Let's begin with an aspartate. It sits on a strand of the target, an acidic side chain beside a largely nonpolar patch, and any binder that settles here has to do something about its charge. The target is a PqqD family protein from Rhodobacterales, and the binder is a nanobody, a single antibody domain that reaches out with three loops, CDR1, CDR2 and CDR3.

Target sequence: MKEDIMRYERSANMMVAEMDGDLVMMDIDQGSYFAINPVGGHLWQQLETPQTLAGLVESVTKAFATDDASQVKTDVEGFLADMAHNNLIREIRA

Starting nanobody: QVQLQESGGGLVQAGGSLRLSCAASGTISSLSLMGWYRQAPGKEREFVATIARGGTTYYADSVKGRFTISRDNAKNTVYLQMNSLKPEDTAVYYCAVNRLLRPINSGDYAYWGQGTQVTVSS

Computed backbone of the complex, before any changes:
């Protein structure tokens, strides 16, 4: 699939702290604050290196024992879109 | 859209128990957590417990060992069993959906219920 060749990576301008299982993130340049739940925090950790959609879906499915890979893919796509919209990550193509 | 309906609050003596329920209507992402926050008079809203669809749980230190969160995925409902209640547990308890990502300072993007009062008397 086309999503499998696109990679995602963290933007460089964020400060991050943990709070009760969530990550709290601040965009230094814009002063915006975001909360990421523990599943999102797992995805953020994987994004220490560029990742494909398929890799992220596989990682979440294994880590959280989900039973519907299609629904997980849809939810991860939405998360990545939201993250990119807020400049927390960016898309890269090889 | 998600709507959240809490129930089960009330007045109880210290050492007693209550069970809160929160039924959600609408579609909730498989990667969102559902859970509970509480707000005592004059204090900020604080985290109590959340649970993932797969059953993984998270608790505030102040309630560990006394409160148990559980989830019925078929009913889209979460429960909070509160045992060994203390007067310090007195608060309005809010059901919430913790999305994968939510902006904090640009408005309320979390789904919250209306809250249910829990009062623990001495």
């Amino acid at each position: 699939m086309k999503e499998d060749i696109m990679r995602y990576e963290r933007s460089a301008n964020m400060m991050v702290a943990e709070m009760d299982g969530d990550l709290v993130m601040m965009d230094i340049d814009q002063g915006s604050y975001f909360a990421i739940n523990p599943v999102g925090g797992h995805l953020w950790q994987q994004l220490e290196t560029p990742q494909t959609l398929a890799g992220l879906v596989e990682s979440v499915t294994k880590a959280f024992a989900t039973d519907d890979a299609s629904q997980v893919k849809t939810d991860v796509e939405g998360f990545l879109a939201d993250m990119a919209h807020n400049n927390l990550i960016r898309e890269i193509r090889a | 859209q998600v709507q959240l309906q809490e129930s089960g609050g009330g007045l109880v003596q210290a050492g007693g128990s209550l069970r809160l329920s929160c039924a959600a209507s609408g579609t909730i992402s498989s990667l969102s957590l559902m859970g509970w926050y509480r707000q005592a008079p004059g204090k900020e809203r604080e985290f109590v417990a959340t649970i993932a669809r797969g059953g993984t749980t998270y608790y505030a230190d102040s309630v560990k060992g006394r409160f148990t969160i559980s989830r019925d995925n078929a009913k889209n409902t979460v429960y909070l069993q509160m045992n060994s209640l203390k007067p310090e547990d007195t608060a309005v308890y809010y059901c919430a959906v913790n999305r994968l990502l939510r902006p904090i300072n640009s408005g309320d993007y979390a789904y919250w219920g209306q809250g249910t009062q829990v009062t623990v008397s001495s």

Everything I show you, the structures and the binding outcomes alike, is computed, and none of it has been measured in a laboratory. Residues are numbered sequentially along each chain, not by an antibody scheme.

That aspartate is Asp22 of the target. In the starting model the binder's Arg102, in CDR3, forms a salt bridge with it. Around it, CDR3 runs along the target strand from Ser32 to Ile36 and into the loop at Asn37, pairing backbone to backbone. The binder's Leu101 points into a nonpolar pocket lined by target Phe34, Ile36, Phe79, Met83 and Leu88. CDR1 and CDR2 touch the target more lightly. From here we make mutations, each time on the best design so far, which I'll call the incumbent.

## Trial 1: Arg99 and Leu100

Two neighbors in CDR3 change together: tyrosine in place of Arg99 and tryptophan in place of Leu100. The variant is computed to be favorable, and it becomes the incumbent. Leu100 packs on target Val39 and Phe79; Trp100 keeps both, keeps its backbone pairing with Asn37, and adds Gly40 and Asp75. Tyr99 now pairs with Asn37 through its backbone too. The binder shifts on the target, and Ser29 and Ser30 lose their hydrogen bonds to Asp75. A plausible reason for the gain is the larger aromatic surface at 100, though the two mutations aren't separated here.

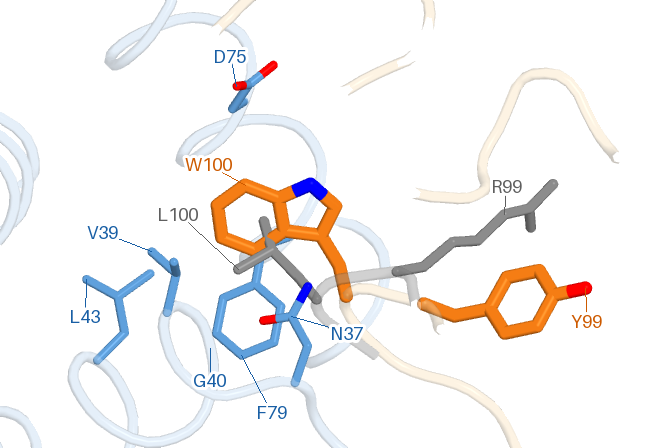
Tyrosine in place of Arg99 and tryptophan in place of Leu100, with the old side chains in gray, the new ones in orange, and target residues including Asn37, Val39 and Phe79 in blue. In every panel, a dashed line is a polar contact in that particular model; the text goes by what most predictions agree on, which may be fewer bonds.

## Trial 2: Tyr58, Leu101 and Tyr109

Now three mutations: glutamate in place of Tyr58 in CDR2, isoleucine in place of Leu101, and phenylalanine in place of Tyr109, both in CDR3. This variant is computed to be strongly unfavorable, and the incumbent stays. In the incumbent, Tyr58 packs on target Val39, Val60, Phe64, Thr66 and Val72 and hydrogen-bonds to Asp75. Leu101 fills its nonpolar pocket, and Tyr109 hydrogen-bonds to Asp20. For the variant, the model finds no placement it trusts, so there are no new contacts to compare. Glutamate brings a negative charge to a mostly nonpolar surface that also holds Asp75, which may be part of the trouble, but three changes share the result.

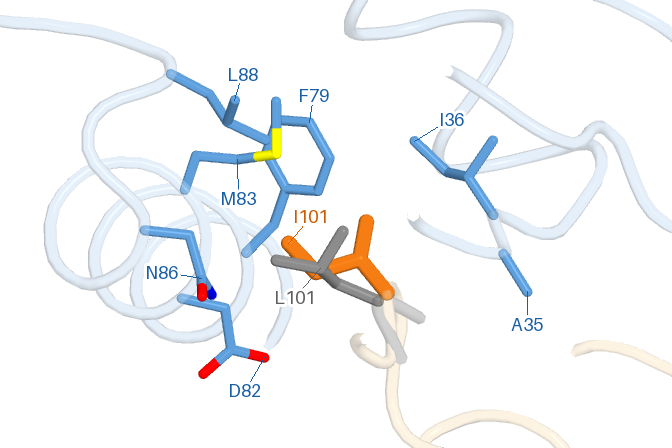
Isoleucine in place of Leu101, drawn with target residues Ile36, Phe79, Met83 and Leu88.

## Trial 3: Pro103

One mutation: arginine in place of Pro103, in CDR3. It is computed to be neutral, about level with the incumbent, which isn't replaced. Pro103 packs on target Phe34. Arg103 still does, and adds hydrogen bonds to Ser32 and Asn86. Elsewhere, the binder's Thr56 loses its packing on Asp75. So there are new polar contacts without a predicted gain, and the contact list doesn't tell us why.

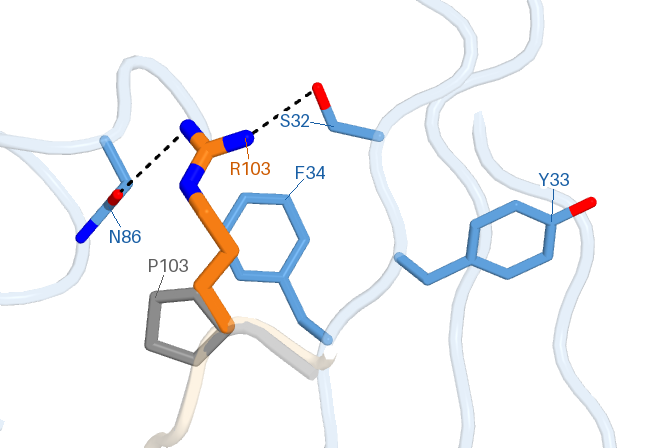
Arginine in place of Pro103, near target residues Ser32, Phe34 and Asn86.

## Trial 4: Asn105

Again a single mutation, this time aspartate in place of Asn105, further along CDR3. The variant is computed to be favorable, and we carry it forward as the new incumbent. Yet neither Asn105 nor Asp105 holds a steady contact with the target in these two models. The differences lie elsewhere: Trp100 picks up packing on target Leu43, and Tyr109 loses Met19. Those small shifts don't really explain the result. What we can say is that the mutation stands alone, so the predicted gain belongs to it.

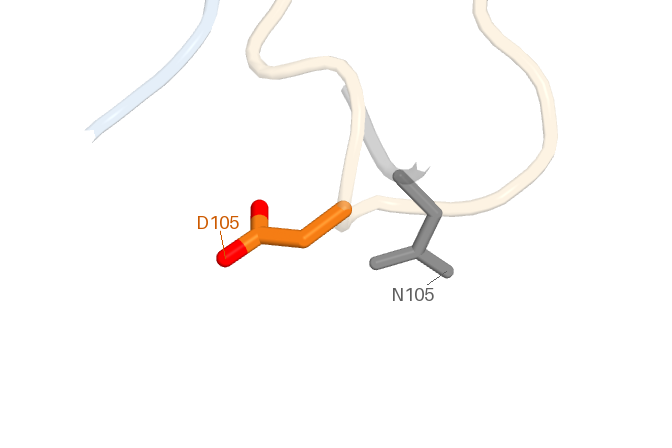
Aspartate in place of Asn105, with no target residue close enough to be drawn.

## Trial 5: Tyr59

Over to CDR2, and histidine in place of Tyr59. On its own, this mutation is computed to be strongly unfavorable, so the incumbent holds. The contacts would not have told you so. Tyr59 only grazes target Ala63, Phe64 and Ala65, while His59 pairs with Ala65 backbone to backbone. Nearby, Thr57 gains a hydrogen bond from its backbone to Asp67, though Tyr109 loses its packing on Ala35. The listed contacts leave the size of the drop unexplained.

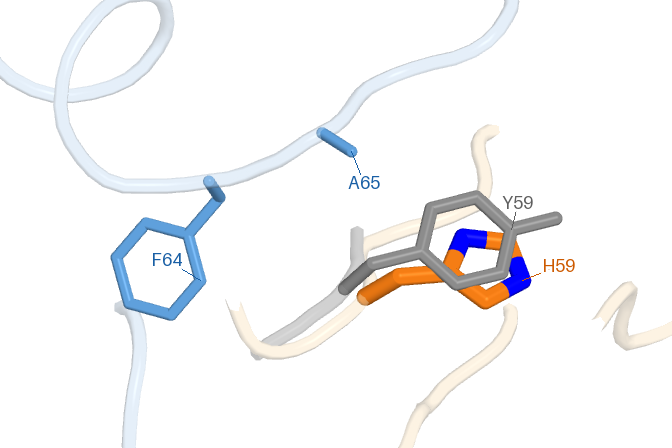
Histidine in place of Tyr59, beside target residues Phe64 and Ala65.

## Trial 6: Leu33, Trp100 and Ala110

Three mutations: alanine in place of Leu33 in CDR1, leucine in place of Trp100, and serine in place of Ala110, these last two in CDR3. Together they are computed to be strongly unfavorable, and the incumbent remains. Leu33 makes only slight contact with target Asn37, and Ala33 makes none that lasts. Position 110 has no steady contact either way. Trp100 is where the model changes most: its backbone pairing with Asn37 goes, as does its packing on Val39, Gly40, Leu43 and Asp75, leaving Leu100 with light touches on Ala35, Ile36 and Phe79. Leucine's smaller surface is a likely contributor, although the trial cannot isolate it.

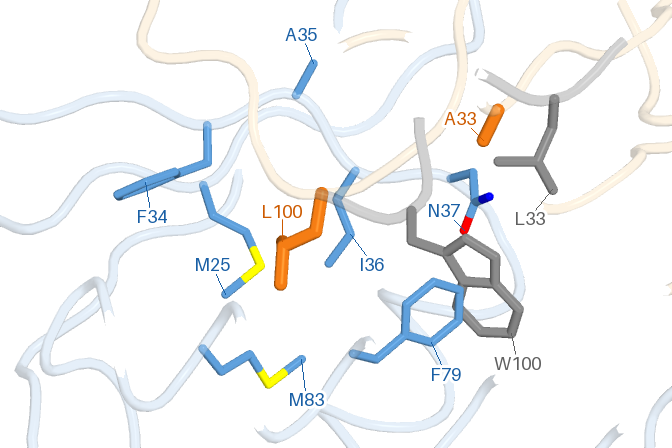
Leucine in place of Trp100 and alanine in place of Leu33, with target residues including Ile36, Asn37 and Phe79.

## Trial 7: Thr50 and Tyr59

Two CDR2 mutations here, leucine in place of Thr50 and asparagine in place of Tyr59. The pair is computed to be unfavorable, and we keep the incumbent. Leu50 gains packing on target Asn37, where Thr50 has no steady contact. The side chain of Asn59 hydrogen-bonds to the backbone of Ala65, and Thr57 gains contacts with Asp67. Against that, Trp100 loses Leu43. On paper the contacts look richer, so they don't account for the outcome.

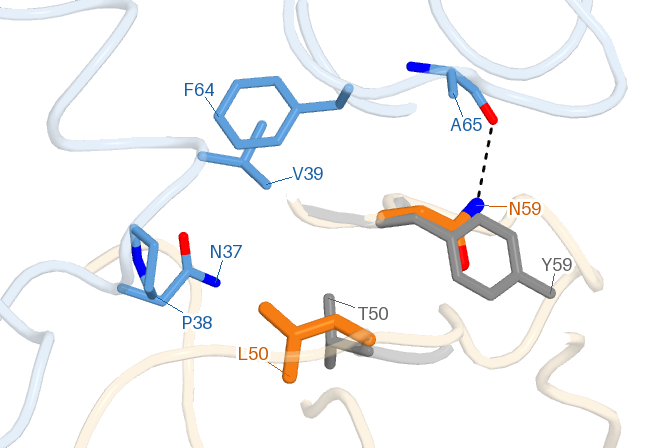
Asparagine in place of Tyr59 and leucine in place of Thr50, with target residues Asn37, Pro38, Val39, Phe64 and Ala65.

## Trial 8: Tyr99 and Arg102

Back to CDR3 for lysine in place of Tyr99 and histidine in place of Arg102. This variant is computed to be strongly unfavorable; the incumbent is unchanged. In the incumbent, both positions pair with the target through their backbones, Tyr99 with Asn37 and Arg102 with Ala35. With the mutations, the model can't place the binder with any confidence, so we can't say which contacts go first, or which mutation matters more.

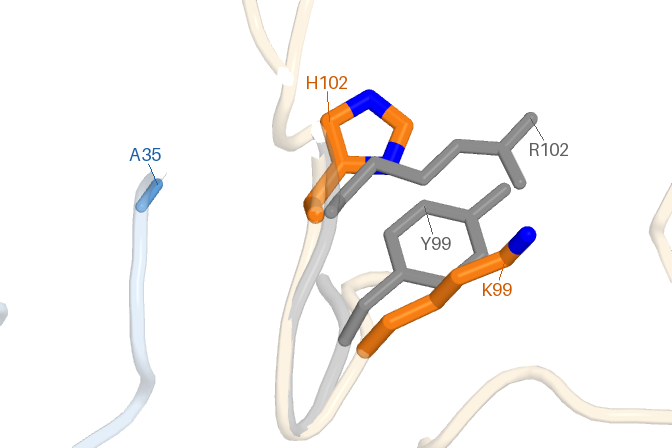
Histidine in place of Arg102 and lysine in place of Tyr99, near target residue Ala35.

## Trial 9: Trp100

A cleaner question now: alanine in place of Trp100, and nothing else. The answer is computed to be strongly unfavorable, and the incumbent stays put. Trp100 packs on target Val39, Gly40, Leu43, Asp75 and Phe79, and pairs with Asn37 through its backbone. Alanine keeps almost none of that side chain, and the model no longer finds a placement it trusts. Losing a large aromatic surface is the simplest inference, and here no other mutation shares the blame.

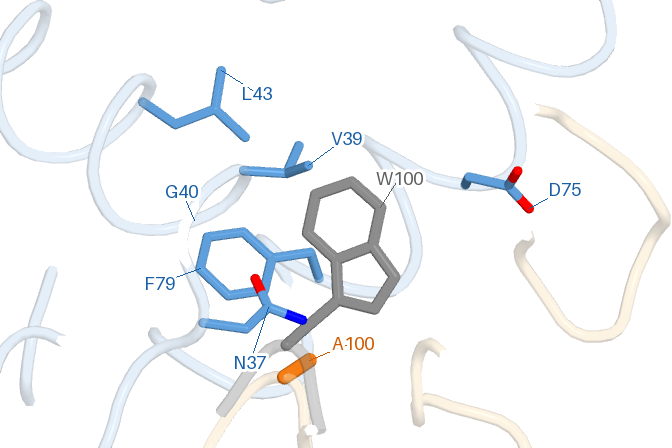
Alanine in place of Trp100, among target residues Asn37, Val39, Gly40, Leu43, Asp75 and Phe79.

## Trial 10: Thr57, Asn98 and Pro103

Three mutations: asparagine in place of Thr57 in CDR2, and, in CDR3, aspartate in place of Asn98 and arginine in place of Pro103. The variant is computed to be favorable, so it takes over as the incumbent. Thr57 merely brushes the target loop from Ala65 to Asp67. Asn57 hydrogen-bonds to Thr66 and Asp67 and packs on Asp67, a change that suits a polar side chain facing a polar loop. Arg103 keeps Phe34 and hydrogen-bonds to Ser32. Asp98 is harder to like, since it sits near target Asp22 with the same charge. Meanwhile Arg102 regains its salt bridge with Asp22, and the side chain of Asp105 reaches the backbone of Tyr33. The credit belongs to the set, not to any one member.

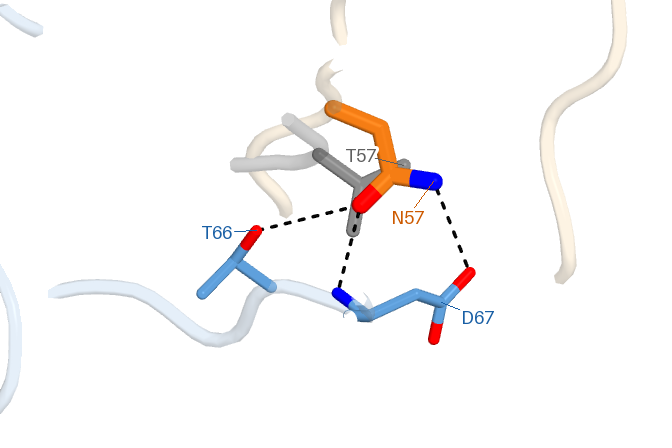
Asparagine in place of Thr57, facing target residues Thr66 and Asp67.

## Trial 11: Asn57, Tyr99 and Trp100

Next, threonine in place of Asn57, arginine in place of Tyr99, and leucine in place of Trp100. The combination is computed to be strongly unfavorable, and it is set aside. Thr57 loses every steady contact that Asn57 makes with target Thr66 and Asp67. Arg99, like Tyr99, makes only marginal contact with Asn37. Leu100 keeps the backbone pairing with Asn37 and the packing on Phe79, but drops Val39, Gly40 and Asp75. Less polar contact in CDR2 and less packing in CDR3 both fit the drop, and the trial cannot weigh one against the other.

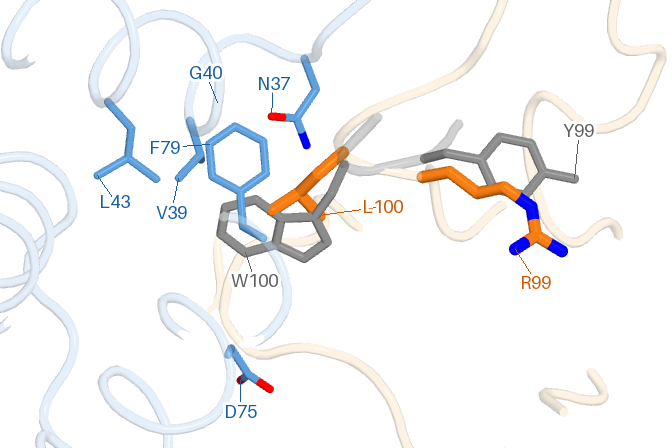
Leucine in place of Trp100 and arginine in place of Tyr99, with target residues including Asn37, Val39 and Phe79.

## Trial 12: Arg102

A single mutation at the residue facing our aspartate: tryptophan in place of Arg102. It is computed to be unfavorable, and the incumbent remains. Trp102 keeps the backbone pairing with target Ala35 and packs on Ala35, Ile36 and Asn37, which is more packing than before. But the salt bridge with Asp22 is gone. Tryptophan carries no charge to answer the aspartate, and that is the likely cost.

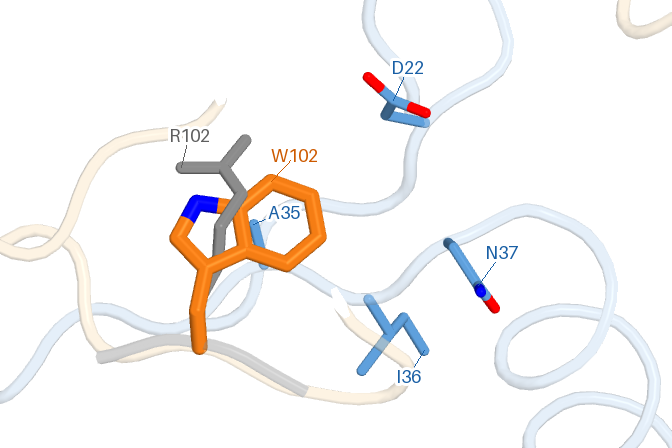
Tryptophan in place of Arg102, near target residues Asp22, Ala35, Ile36 and Asn37.

## Trial 13: Tyr99, Arg102 and Asp105

Three CDR3 mutations: arginine in place of Tyr99, glycine in place of Arg102, and tyrosine in place of Asp105. They are computed to be strongly unfavorable together, and the incumbent survives. Arg99 gains backbone pairing with target Asn37, and Trp100 gains Leu43. Gly102 keeps its backbone pairing with Ala35, but with no side chain it has neither the salt bridge to Asp22 nor the packing. Tyr105 loses the contacts Asp105 makes with Ser32 and Tyr33. The missing charge at 102 fits the result, without being proved as its cause.

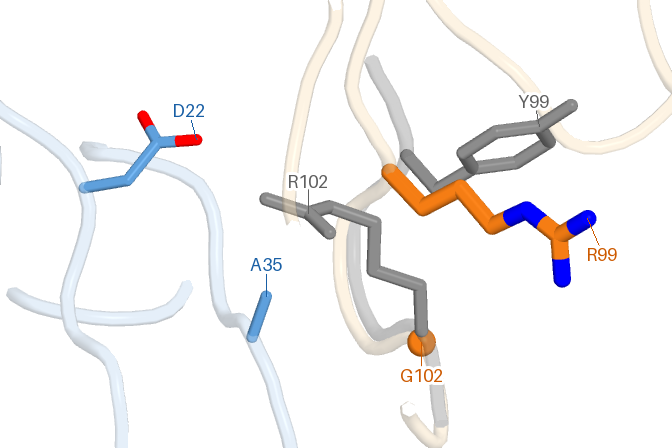
Glycine in place of Arg102 and arginine in place of Tyr99, with target residues Asp22 and Ala35.

## Trial 14: Tyr59, Tyr99 and Leu101

Here we have phenylalanine in place of Tyr59, lysine in place of Tyr99, and phenylalanine in place of Leu101. The variant is computed to be neutral, so the incumbent keeps its place. Phe59 makes the same contacts with target Ala65 as Tyr59. Lys99 still just skims Asn37. Phe101 holds the whole pocket of Leu101 and adds Phe79 and Asn86, as you might expect from a larger nonpolar side chain. Arg102, however, loses its packing on Ala35. As a set, these swaps look tolerated; any opposing effects would be hidden.

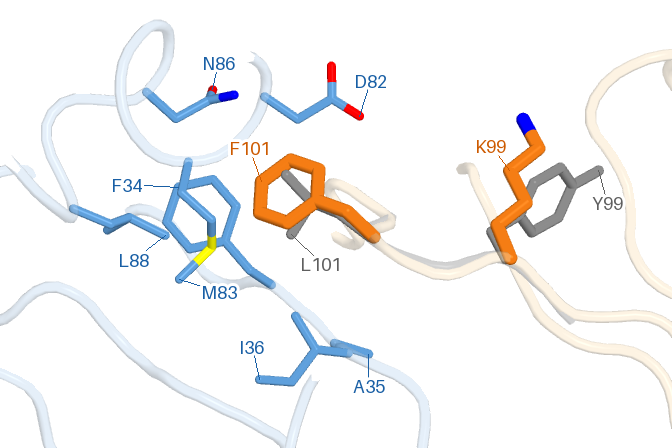
Phenylalanine in place of Leu101 and lysine in place of Tyr99, with target residues including Phe34, Ile36, Met83 and Leu88.

## Trial 15: Asp98 and Trp100

Two mutations: threonine in place of Asp98 and alanine in place of Trp100. This variant is computed to be strongly unfavorable, and the incumbent stays. Thr98 removes the negative charge near target Asp22 and lightly touches Asn37. Ala100 keeps the backbone pairing with Asn37 and some packing on Phe79, but loses Val39, Gly40 and Asp75. Asn57 also gives up some of its hydrogen bonds to Thr66 and Asp67. The lost aromatic surface at 100 is again the natural suspect, though Thr98 comes along with it.

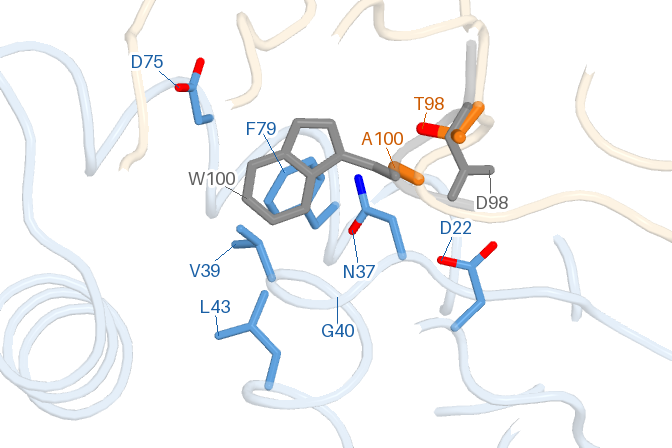
Alanine in place of Trp100 and threonine in place of Asp98, with target residues including Asp22, Asn37, Val39 and Phe79.

## Trial 16: Ile104

One mutation in CDR3, arginine in place of Ile104. It is computed to be unfavorable, leaving the incumbent as it is. Ile104 pairs with target Tyr33 through its backbone and packs on Tyr33, Phe34 and Ala35. Arg104 keeps the pairing and the packing on Tyr33, but loses Phe34 and Ala35. Nearby, Arg103 and Asp105 each lose a hydrogen bond. A charged side chain probably suits this nonpolar stretch less well.

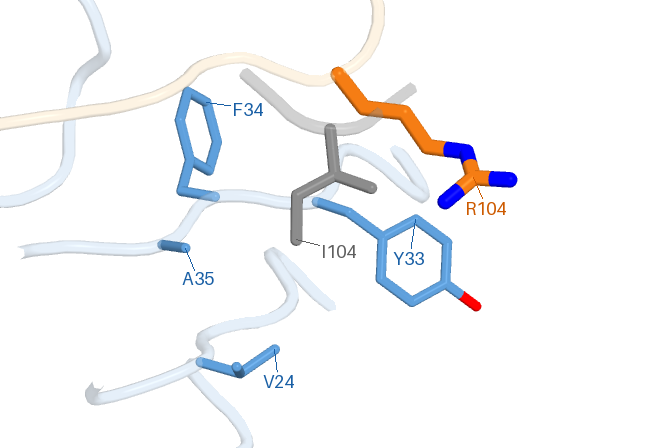
Arginine in place of Ile104, near target residues Val24, Tyr33, Phe34 and Ala35.

## Trial 17: Arg102 and Ile104

Histidine in place of Arg102, and leucine in place of Ile104. The pair is computed to be strongly unfavorable, and the incumbent is retained. Leu104 reproduces every listed contact of Ile104. His102 keeps its pairing and packing with target Ala35, but loses the salt bridge with Asp22. Asp105 also loses its hydrogen bond to the backbone of Tyr33. Histidine is a weaker partner for an acid than arginine, since it is often uncharged, so position 102 is the likelier source, but only by inference.

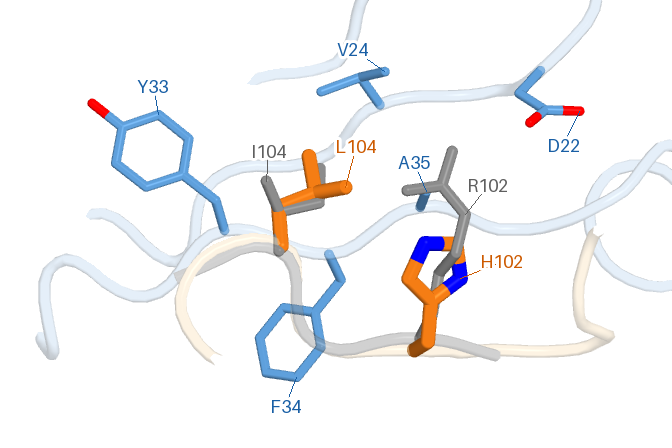
Leucine in place of Ile104 and histidine in place of Arg102, with target residues Asp22, Val24, Tyr33, Phe34 and Ala35.

## Trial 18: Leu33 and Ile104

Tryptophan in place of Leu33 in CDR1 goes in together with threonine in place of Ile104. The variant is computed to be unfavorable, and the incumbent carries on. Trp33 packs on target Asp75, where Leu33 only grazes Asn37. Thr104 hydrogen-bonds to the backbone of Tyr33 but loses Ala35, and Trp100 loses Gly40. Threonine is smaller and more polar than isoleucine, which may cost packing here, but the change at 33 could contribute too.

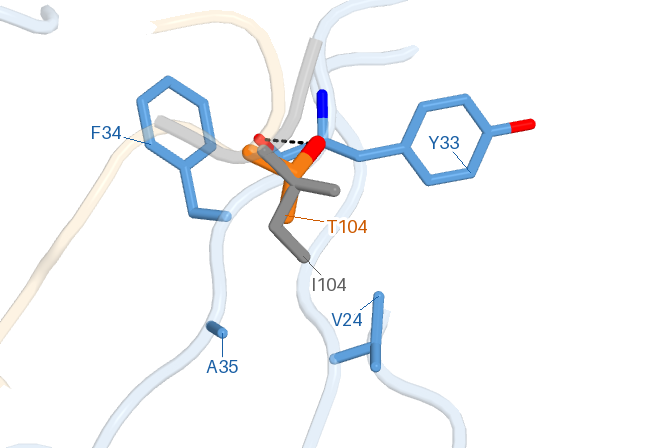
Threonine in place of Ile104, near target residues Val24, Tyr33, Phe34 and Ala35.

## Trial 19: Leu33, Ile104 and Asp105

Tyrosine in place of Leu33, phenylalanine in place of Ile104, and asparagine in place of Asp105. The three are computed to be strongly unfavorable, and the incumbent stands. The binder's new Tyr33 just reaches target Asp75. Phe104 keeps all the listed contacts of Ile104. Asn105 loses both the packing on Ser32 and the hydrogen bond to the backbone of the target's Tyr33. That loss fits the direction of the result, but hardly its size, and it isn't isolated.

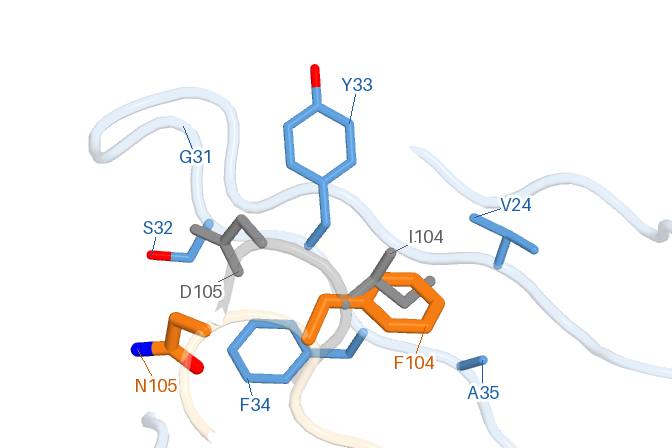
Phenylalanine in place of Ile104 and asparagine in place of Asp105, with target residues including Ser32, Tyr33, Phe34 and Ala35.

## The design we end with

The best design overall is the variant from Trial 10. Relative to the start, it carries asparagine at 57, aspartate at 98, tyrosine at 99, tryptophan at 100, arginine at 103 and aspartate at 105, and the full set is computed to be strongly favorable.

Final nanobody: QVQLQESGGGLVQAGGSLRLSCAASGTISSLSLMGWYRQAPGKEREFVATIARGGTNYYADSVKGRFTISRDNAKNTVYLQMNSLKPEDTAVYYCAVDYWLRRIDSGDYAYWGQGTQVTVSS

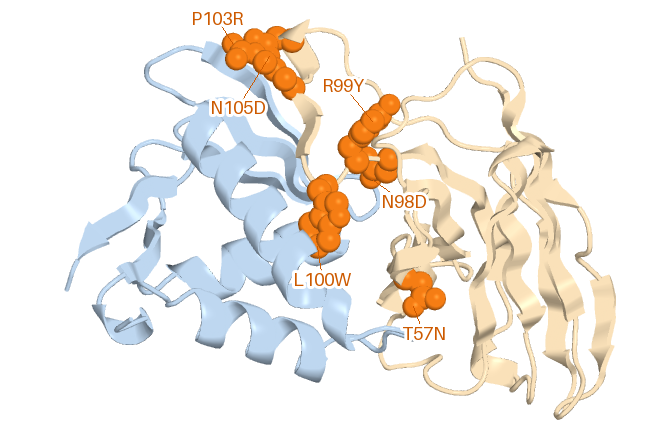
The whole final complex, with the target in pale blue, the binder in pale orange, and the side chains that differ from the start as orange spheres.

## What this target wants from a binder

The predictions favor a CDR3 that pairs with the target strand around Tyr33 and Ala35 and with the loop at Asn37, with the right side chains along it. Position 100 wants a large aromatic. Tryptophan covers Val39, Gly40 and Phe79, and every replacement by leucine or alanine is predicted to be much worse, including alanine alone.

Position 102 wants arginine, whose positive charge answers Asp22. Tryptophan alone is predicted to be worse, and the variants with histidine or glycine fare worse still, though always in company. Position 104 favors a nonpolar side chain against Phe34 and Ala35. Arginine alone is unfavorable there, while leucine and phenylalanine keep the contacts but were never tested alone. Position 101 faces a nonpolar pocket; leucine fits, and phenylalanine appears tolerated.

At 105, aspartate is favored over asparagine, for reasons the contacts only partly show. In CDR2, position 59 seems to want an aromatic: phenylalanine passes within a neutral set, histidine alone does badly, and asparagine fails alongside another change. Asparagine at 57 suits the polar loop at Thr66 and Asp67, but its benefit is never isolated. The same doubt covers aspartate at 98, whose charge sits awkwardly near Asp22, and arginine at 103, which is neutral alone.

So what should you avoid? Shrinking the aromatic at 100, giving up the positive charge at 102, and putting a charge at 104. And don't simply count contacts: several variants here gain them and are still predicted to bind less well.